Human CEACAM5 is a cell adhesion molecule, and its Ig-like V-type domain was the target for an antibody Fv. The site lay mainly on β-strands and their adjoining loops, where exposed hydrophobic side chains sat among polar and acidic ones. All structures and binding effects described here were computed, not measured.

Target sequence: KLTIESTPFNVAEGKEVLLLVHNLPQHLFGYSWYKGERVDGNRQIIGYVIGTQQATPGPAYSGREIIYPNASLLIQNIIQNDTGFYTLHVIKSDLVNEEATGQFRVYPEL

Starting Fv, numbered sequentially along each chain: VH: EVQLVQSGAEVKKPGASVKVSCKASGYLSSRDFMHWVRQAPGQGLEWIGGILLGDGKTKYRQKFQGRVTMTADTSTSTVYMELSSLRSEDTAVYYCARRHLFPSPYVSPDEKFVWGQGTLVTVSS VL: DVQVTQSPSSLSASVGDRVTITCRSSQSLLEVSGVNALSWYLHKPGKAPQLLIYEASNRASGVPDRFSGSGSGTDFTLTISSLQPEDFATYYCMQHYRLPLTFGQGTKVEIK

Predicted structure:
Amino acid sequence: KLTIESTPFNVAEGKEVLLLVHNLPQHLFGYSWYKGERVDGNRQIIGYVIGTQQATPGPAYSGREIIYPNASLLIQNIIQNDTGFYTLHVIKSDLVNEEATGQFRVYPEL
Amino acid sequence: EVQLVQSGAEVKKPGASVKVSCKASGYLSSRDFMHWVRQAPGQGLEWIGGILLGDGKTKYRQKFQGRVTMTADTSTSTVYMELSSLRSEDTAVYYCARRHLFPSPYVSPDEKFVWGQGTLVTVSS
Amino acid sequence: DVQVTQSPSSLSASVGDRVTITCRSSQSLLEVSGVNALSWYLHKPGKAPQLLIYEASNRASGVPDRFSGSGSGTDFTLTISSLQPEDFATYYCMQHYRLPLTFGQGTKVEIK
């Protein structure tokens, strides 16, 4: 249902990737992105509370990430270490959680 | 690490209103949701509603809709619950409980919910 | 609403006894992350509820080893392996999968 599409999946070092969110639920309190296949607070990249329209960086935030109101995550100036999985955690207004994981691979220069 | 301290016991007559406060030690995050739960004598625990601290959005259990108002003052880290048109069956201990919504490095899973000490509200003629 | 039914509603036991309390949910409490949104609390009159078990099976910090939780989905169990005098209290399970929060009706544990 909730899904993440990486655009592109294979991204050249130095370029950017969009983790595009599909089927974002309505009526959210907010959402948060985590590096890895699962939600781990120590790997939080950035959180977003809908009502405040404020993004809050976490310990895995690199300064290269931009989060959009539809929860999509843009990562700029891609480096090799960015290869891997990214998990979106969504909290609906009834406090039900939803999660989805996306991934991309970085290849050396073009 | 967060402690919640509630206002003192109240005695009210039927038809009156009561406003209970819940003050957090330390900073309340915009990512925190403050629940209110009560327990009447000899009864179980019952959720009343809650408020998202970031935007003040509230959720109320249907039976309390129209009688309950929850507000937050982030400058003093205090949340309020006001219950109007009191009846004898509203006699209960009222608890606030902070829920940390998003997993983060600053709140361990066993500290996701933190409870206040409770406030006895007695409604009697 | 998610209904949570707790059993038994009360019990009497002696110090040292093994006590088992069950909690059944009307729907699964298993979140997509793989954790169950079910907690066990100890509650004594005049005090705040005290967390014993979070995420169905994890003992909270400072809680004695005699307390353990098990189960997943809809069926959950709290076990006290050797009842102590300070354990007489009312025990509640609480689901926090979705609003409204709902609680089992409570299990009053009385020491003989």
């Amino acid at each position: 249902k909730l899904t993440i599409e990486s655009t592109p999946f294979n991204v050249a070092e130095g370029k950017e990737v969009l983790l595009l969110v599909h089927n974002l639920p309505q009526h959210l309190f907010g959402y948060s992105w985590y590096k890895g296949e699962r939600v781990d607070g120590n790997r939080q990249i950035i959180g977003y509370v809908i009502g405040t329209q404020q993004a809050t960086p976490g310990p895995a935030y690199s300064g290269r990430e931009i989060i959009y109101p539809n929860a999509s995550l843009l990562i700029q100036n891609i480096i090799q270490n960015d290869t891997g999985f990214y998990t979106l955690h969504v909290i609906k207004s009834d406090l039900v959680n939803e999660e989805a994981t996306g991934q991309f691979r970085v290849y050396p220069e073009l | 690490e967060v402690q919640l301290v509630q206002s003192g016991a109240e005695v009210k007559k039927p038809g009156a209103s009561v406003k209970v406060s819940c003050k957090a030690s330390g900073y309340l995050s915009s990512r925190d949701f403050m629940h209110w739960v009560r327990q009447a004598p000899g009864q179980g625990l019952e959720w009343i509603g809650g408020i998202l601290l970031g935007d003040g959005k509230t959720k109320y259990r249907q039976k309390f809709q129209g009688r309950v108002t929850m507000t937050a003052d982030t400058s003093t880290s205090t949340v309020y619950m006001e219950l109007s048109s009191l009846r004898s069956e509203d006699t209960a201990v009222y608890y606030c409980a902070r829920r940390h919504l998003f997993p983060s490095p600053y709140v361990s899973p066993d500290e996701k919910f933190v409870w206040g000490q409770g406030t006895l509200v007695t409604v009697s003629s | 609403d998610v209904q949570v039914t707790q059993s038994p509603s009360s019990l009497s036991a002696s110090v040292g006894d093994r006590v088992t309390i069950t909690c059944r949910s009307s729907q699964s409490l298993l979140e997509v992350s793989g954790v169950n949104a079910l907690s066990w609390y100890l509650h004594k009159p005049g005090k705040a509820p005290q967390l014993l078990i979070y995420e169905a099976s994890n003992r909270a910090s400072g809680v004695p080893d005699r307390f353990s939780g098990s189960g997943s989905g809809t069926d959950f169990t709290l076990t006290i392996s050797s009842l102590q005098p300070e354990d007489f209290a009312t025990y509640y399970c609480m689901q926090h999968y979705r609003l409204p929060l709902t609680f089992g009706q409570g299990t009053k544990v009385e020491i003989k």

## Round 1

Heavy-chain R99→I with light-chain Y97→N ranked far lower than the starting design, which remained the baseline. Originally, the CDR-H3 arginine lay against target L95 and the CDR-L3 tyrosine against target V96. Shortening both may have uncovered this hydrophobic stretch, but the mutant could not be placed reliably on the target, leaving its contacts uncertain.

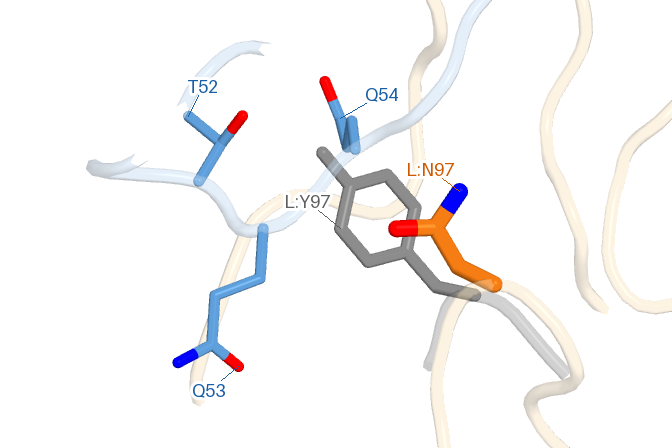
Light-chain Y97→N is shown with the old binder overlaid on the new pose, the old side chain gray, the new one orange, and target T52, Q53 and Q54 blue. The close-ups each come from a single predicted structure, whose polar contacts are dashed; only those that persist from model to model count as bonds in the text.

## Round 2

Heavy-chain R99→M and S104→G left predicted binding about the same and were not kept. Methionine preserved the contact with target L95, suggesting that arginine's charge was dispensable there. Glycine, like the serine before it, only grazed the surface around target G41 and Q44.

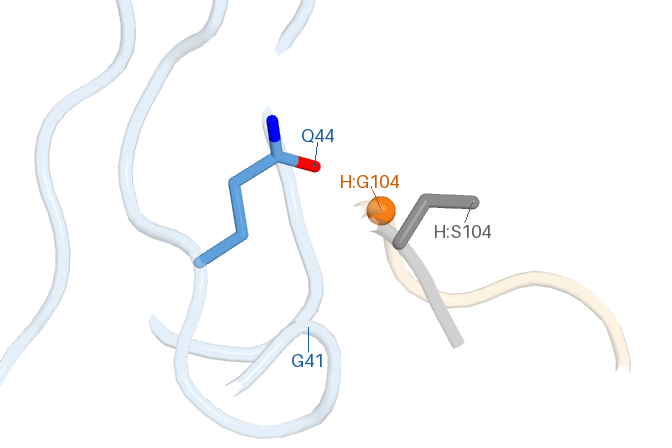
Heavy-chain S104→G is shown beside target G41 and Q44.

## Round 3

With heavy-chain R31→F and K57→E, the modelled interface improved, and both mutations entered the baseline. In CDR-H1, arginine had touched target V49 and hydrogen-bonded to T56. Phenylalanine gave up that bond but lay along target G47, Y48 and V49, a strand segment plausibly suited to a flat, nonpolar ring. Position 57 in CDR-H2 stayed against target F29 despite its reversed charge, while heavy-chain L101 gained contact with target I91. Neither mutation was tested alone.

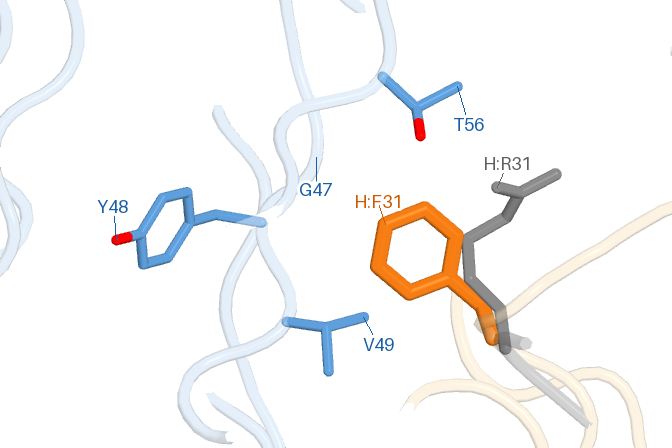
Heavy-chain R31→F is shown with target G47, Y48, V49 and T56.

## Round 4

Heavy-chain L52→F and light-chain V32→P were together predicted to strengthen binding and were carried forward. The CDR-H2 leucine had rested on target F29, whereas the larger phenylalanine spanned F29 and V49. In CDR-L1, proline shifted the contacts from target E98 and E99 to N97 and E99. Broader hydrophobic coverage or a stiffer loop could have contributed.

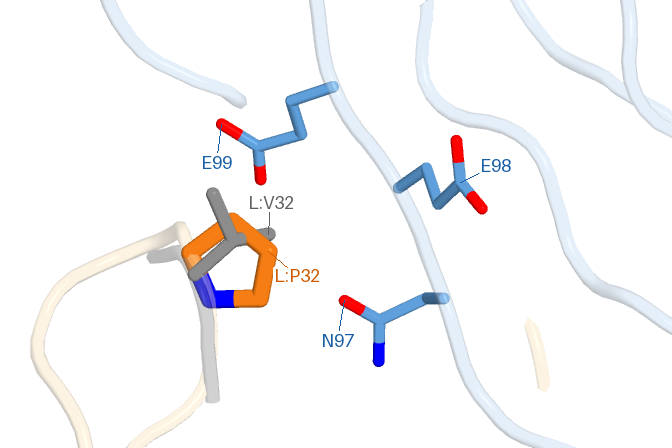
Light-chain V32→P is shown against target N97, E98 and E99.

## Round 5

Heavy-chain S30→I and R99→H, combined with light-chain E31→Q and V35→K, ranked slightly higher and became the baseline. Serine had only brushed target V49, but isoleucine packed against both V49 and Q54, perhaps burying more nonpolar surface. Histidine, by contrast, kept little of arginine's contact with target L95. Glutamine retained the hydrogen bond to target N97 without a negative charge, and light-chain position 35 made no lasting contact in either form. The small gain could not be assigned to one mutation.

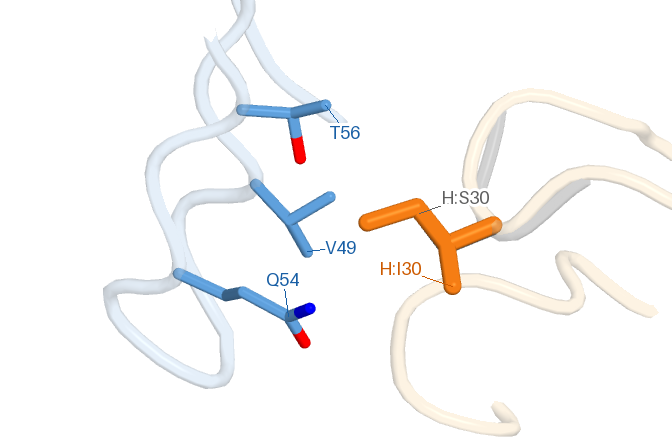
Heavy-chain S30→I is shown near target V49, Q54 and T56.

## Round 6

Heavy-chain H99→L with light-chain Q31→Y gave a slightly poorer predicted binder, so the baseline stood. Leucine reached target L95 no better than histidine had. Tyrosine lay against target N97 and replaced glutamine's hydrogen bond with one to that residue's backbone. Meanwhile, light-chain P32 lost target N97, and heavy-chain L101 exchanged target L95 for F29. These neighbouring changes may have offset the added packing.

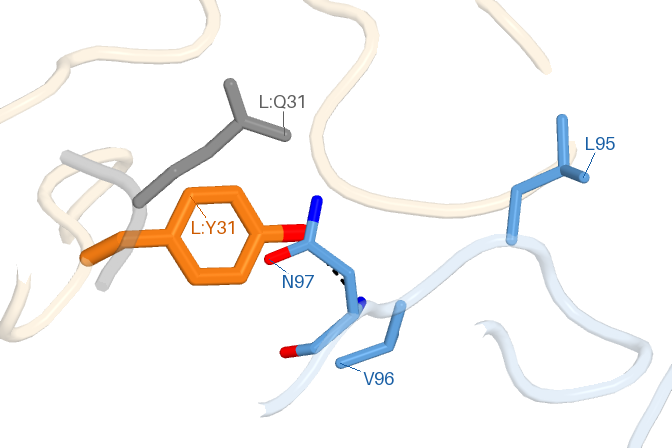
Light-chain Q31→Y is shown with target L95, V96 and N97.

## Round 7

The ranking hardly moved with heavy-chain P109→G and light-chain P32→V, and neither was retained. Position 109 had no persistent target contact before or after. Valine kept target E99 but lost N97, and the salt bridge from light-chain R98 to target D94 disappeared. Neither that bridge nor the light-chain proline appeared essential in this setting.

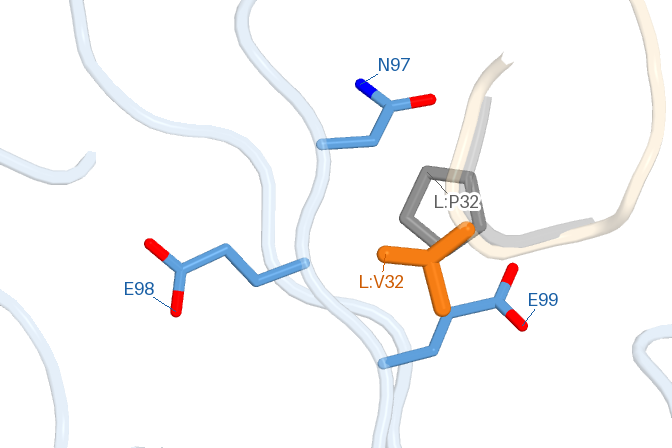
Light-chain P32→V is shown beside target N97, E98 and E99.

## Round 8

Heavy-chain F52→N and light-chain K35→V ranked about level with the baseline, which stayed in place. The smaller, polar asparagine touched target F29 but no longer V49, and position 35 remained uninvolved. Heavy-chain F33 and E57 lost target F29 as heavy-chain L101 and F102 gained it, so CDR-H3 may have compensated.

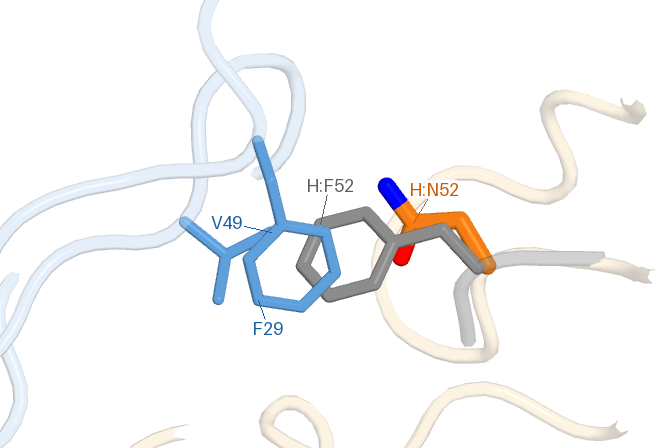
Heavy-chain F52→N is shown with target F29 and V49.

## Round 9

Heavy-chain F52→Y, F102→H, P103→I and P105→Y produced a comparable predicted binder and were set aside. Y52 held target F29 but lost V49. F102 had covered target G30, Y31, S32, H89 and I91; histidine packed on just Y31 and I91 but hydrogen-bonded to S32, possibly balancing the loss. I103 preserved the backbone hydrogen bond to target Y34 and the packing on Y34 and V39, adding D40. Y105 stayed on target P59 while trading G41 for N42.

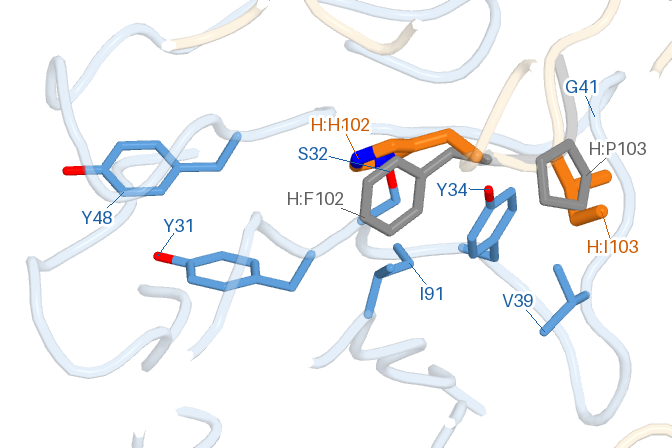
Heavy-chain F102→H and P103→I are shown among target Y31, S32, Y34, V39, G41, Y48 and I91.

## Round 10

With heavy-chain H99→I and P103→S plus light-chain Q31→S and P32→S, the modelled interface deteriorated sharply, and the variant was dropped. I99 lost even the faint contact with target L95. S103 kept the backbone bond to target Y34 and added a hydrogen bond to the G41 backbone, but lost V39. Light-chain S31 no longer bonded to target N97, although light-chain S32 and S33 bonded to target E99. The salt bridge to target D94 also disappeared.

New hydrogen bonds, which must compete with water, may have been poor compensation for lost packing. Isoleucine at heavy-chain 99 also featured in round 1, hinting that β-branching suited that position poorly, though it was never isolated.

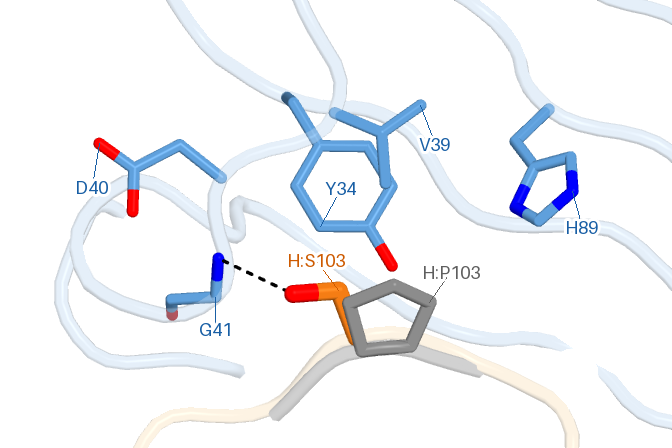
Heavy-chain P103→S is shown with target Y34, V39, D40, G41 and H89.

## Round 11

Light-chain Q31→T and L99→V were predicted to leave binding essentially unchanged and were not adopted. Threonine lost the hydrogen bond to target N97 at little apparent cost. In CDR-L3, valine reproduced leucine's packing on target D94 and L95 and its backbone-to-backbone bond with D94, suggesting that a smaller aliphatic side chain sufficed.

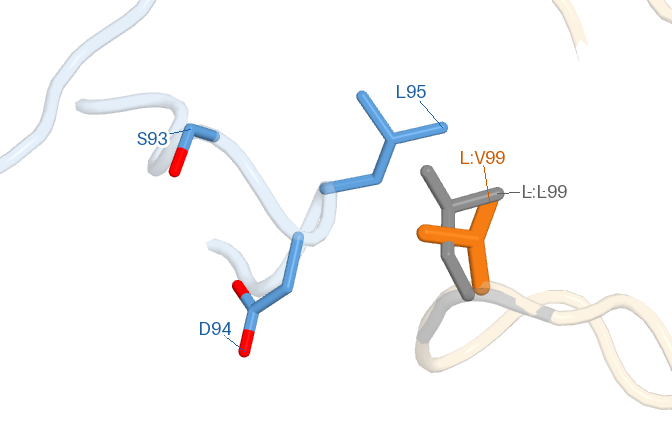
Light-chain L99→V is shown against target S93, D94 and L95.

## Round 12

The heavy-chain reversions I30→S and F52→L ranked about the same as the baseline and did not replace it. Serine gave up isoleucine's packing on target V49 and Q54, and leucine retained only F29. Heavy-chain D55, however, now touched target V49 and bonded to the G51 backbone, perhaps making up for the smaller side chains.

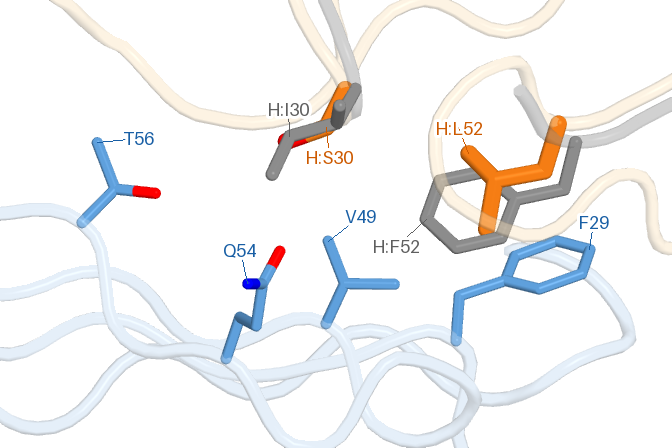
Heavy-chain I30→S and F52→L are shown with target F29, V49, Q54 and T56.

## Round 13

Heavy-chain F31→H and K59→T with light-chain Q31→Y and P32→K made little difference to the ranking, and the baseline was kept. Histidine retained target T56 but lost G47, Y48 and V49, while threonine loosened the contact with target S93. Tyrosine again packed on target N97 and bonded to its backbone. Lysine gave up proline's contacts and sat near the similarly charged target K1. These mostly unfavourable changes did not explain the level outcome.

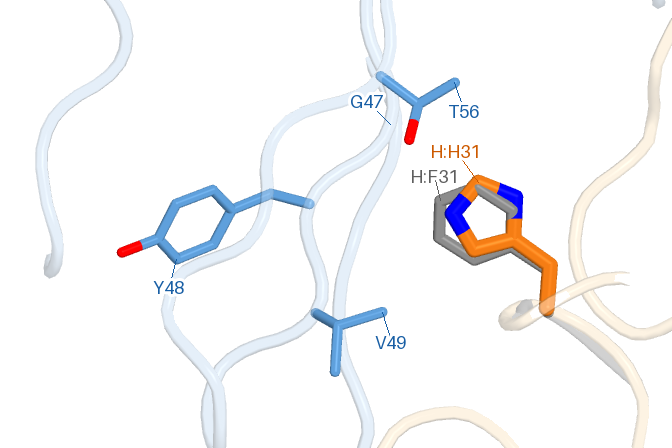
Heavy-chain F31→H is shown beside target G47, Y48, V49 and T56.

## Round 14

Heavy-chain D55→Q and P105→I with light-chain S33→R and L99→F were predicted to weaken binding and were discarded. Glutamine added a bond to the target G51 backbone, isoleucine traded target G41 for N42, and phenylalanine extended leucine's contacts to target F29 and S93. Where serine had skimmed target E99, arginine packed against it and bonded to the E37 backbone, but also pressed against positively charged target R38. Light-chain Q31 lost its bond to target N97, and heavy-chain L101 left target L95. Repulsion or crowding may have outweighed the new contacts.

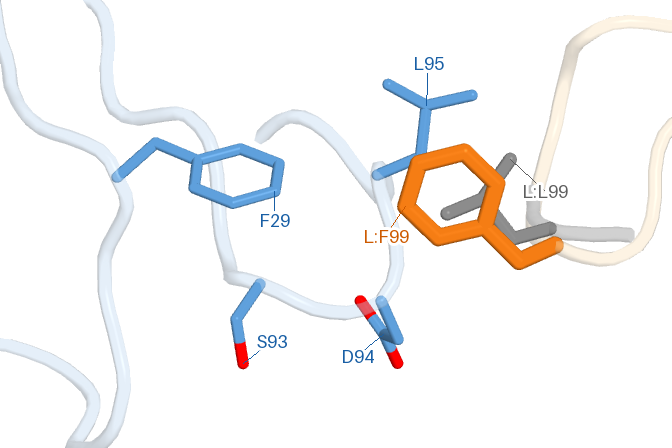
Light-chain L99→F is shown with target F29, S93, D94 and L95.

## The resulting design

The best design came from round 5 and ranked far higher than the start. It carried heavy-chain S30→I, R31→F, L52→F, K57→E and R99→H, with light-chain E31→Q, V32→P and V35→K, and its interface was modelled with confidence.

Final sequence: VH: EVQLVQSGAEVKKPGASVKVSCKASGYLSIFDFMHWVRQAPGQGLEWIGGIFLGDGETKYRQKFQGRVTMTADTSTSTVYMELSSLRSEDTAVYYCARHHLFPSPYVSPDEKFVWGQGTLVTVSS VL: DVQVTQSPSSLSASVGDRVTITCRSSQSLLQPSGKNALSWYLHKPGKAPQLLIYEASNRASGVPDRFSGSGSGTDFTLTISSLQPEDFATYYCMQHYRLPLTFGQGTKVEIK

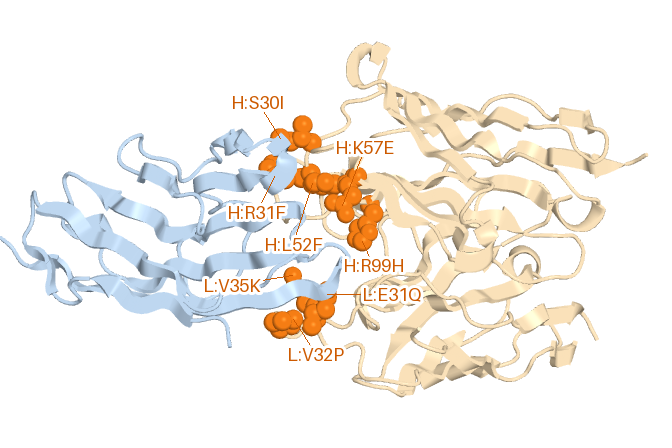
The whole final complex is shown with the target pale blue, the binder pale orange, and side chains that differ from the start as orange spheres.

The predictions favoured broad nonpolar coverage of the target's strands. Heavy-chain I30, F31, F33 and F52 covered the region around target F29 and V49, although smaller or polar residues at 30, 31 and 52 were tolerated in some combinations. In CDR-H3, L101 met target I91 and L95, an aromatic ring at 102 lay on Y31 and I91, and proline or isoleucine at 103 covered V39 while its backbone bonded to Y34.

On the light chain, the favoured arrangement placed Y97 and R98 against target V96, with an aliphatic residue at 99 making a backbone bond to target D94. Light-chain positions 31 and 32 accepted several side chains. The predictions argued against combinations containing isoleucine at heavy-chain 99, replacing light-chain Y97 or several interface residues at once with small polar ones, or adding bulk together with positive charge near target R38.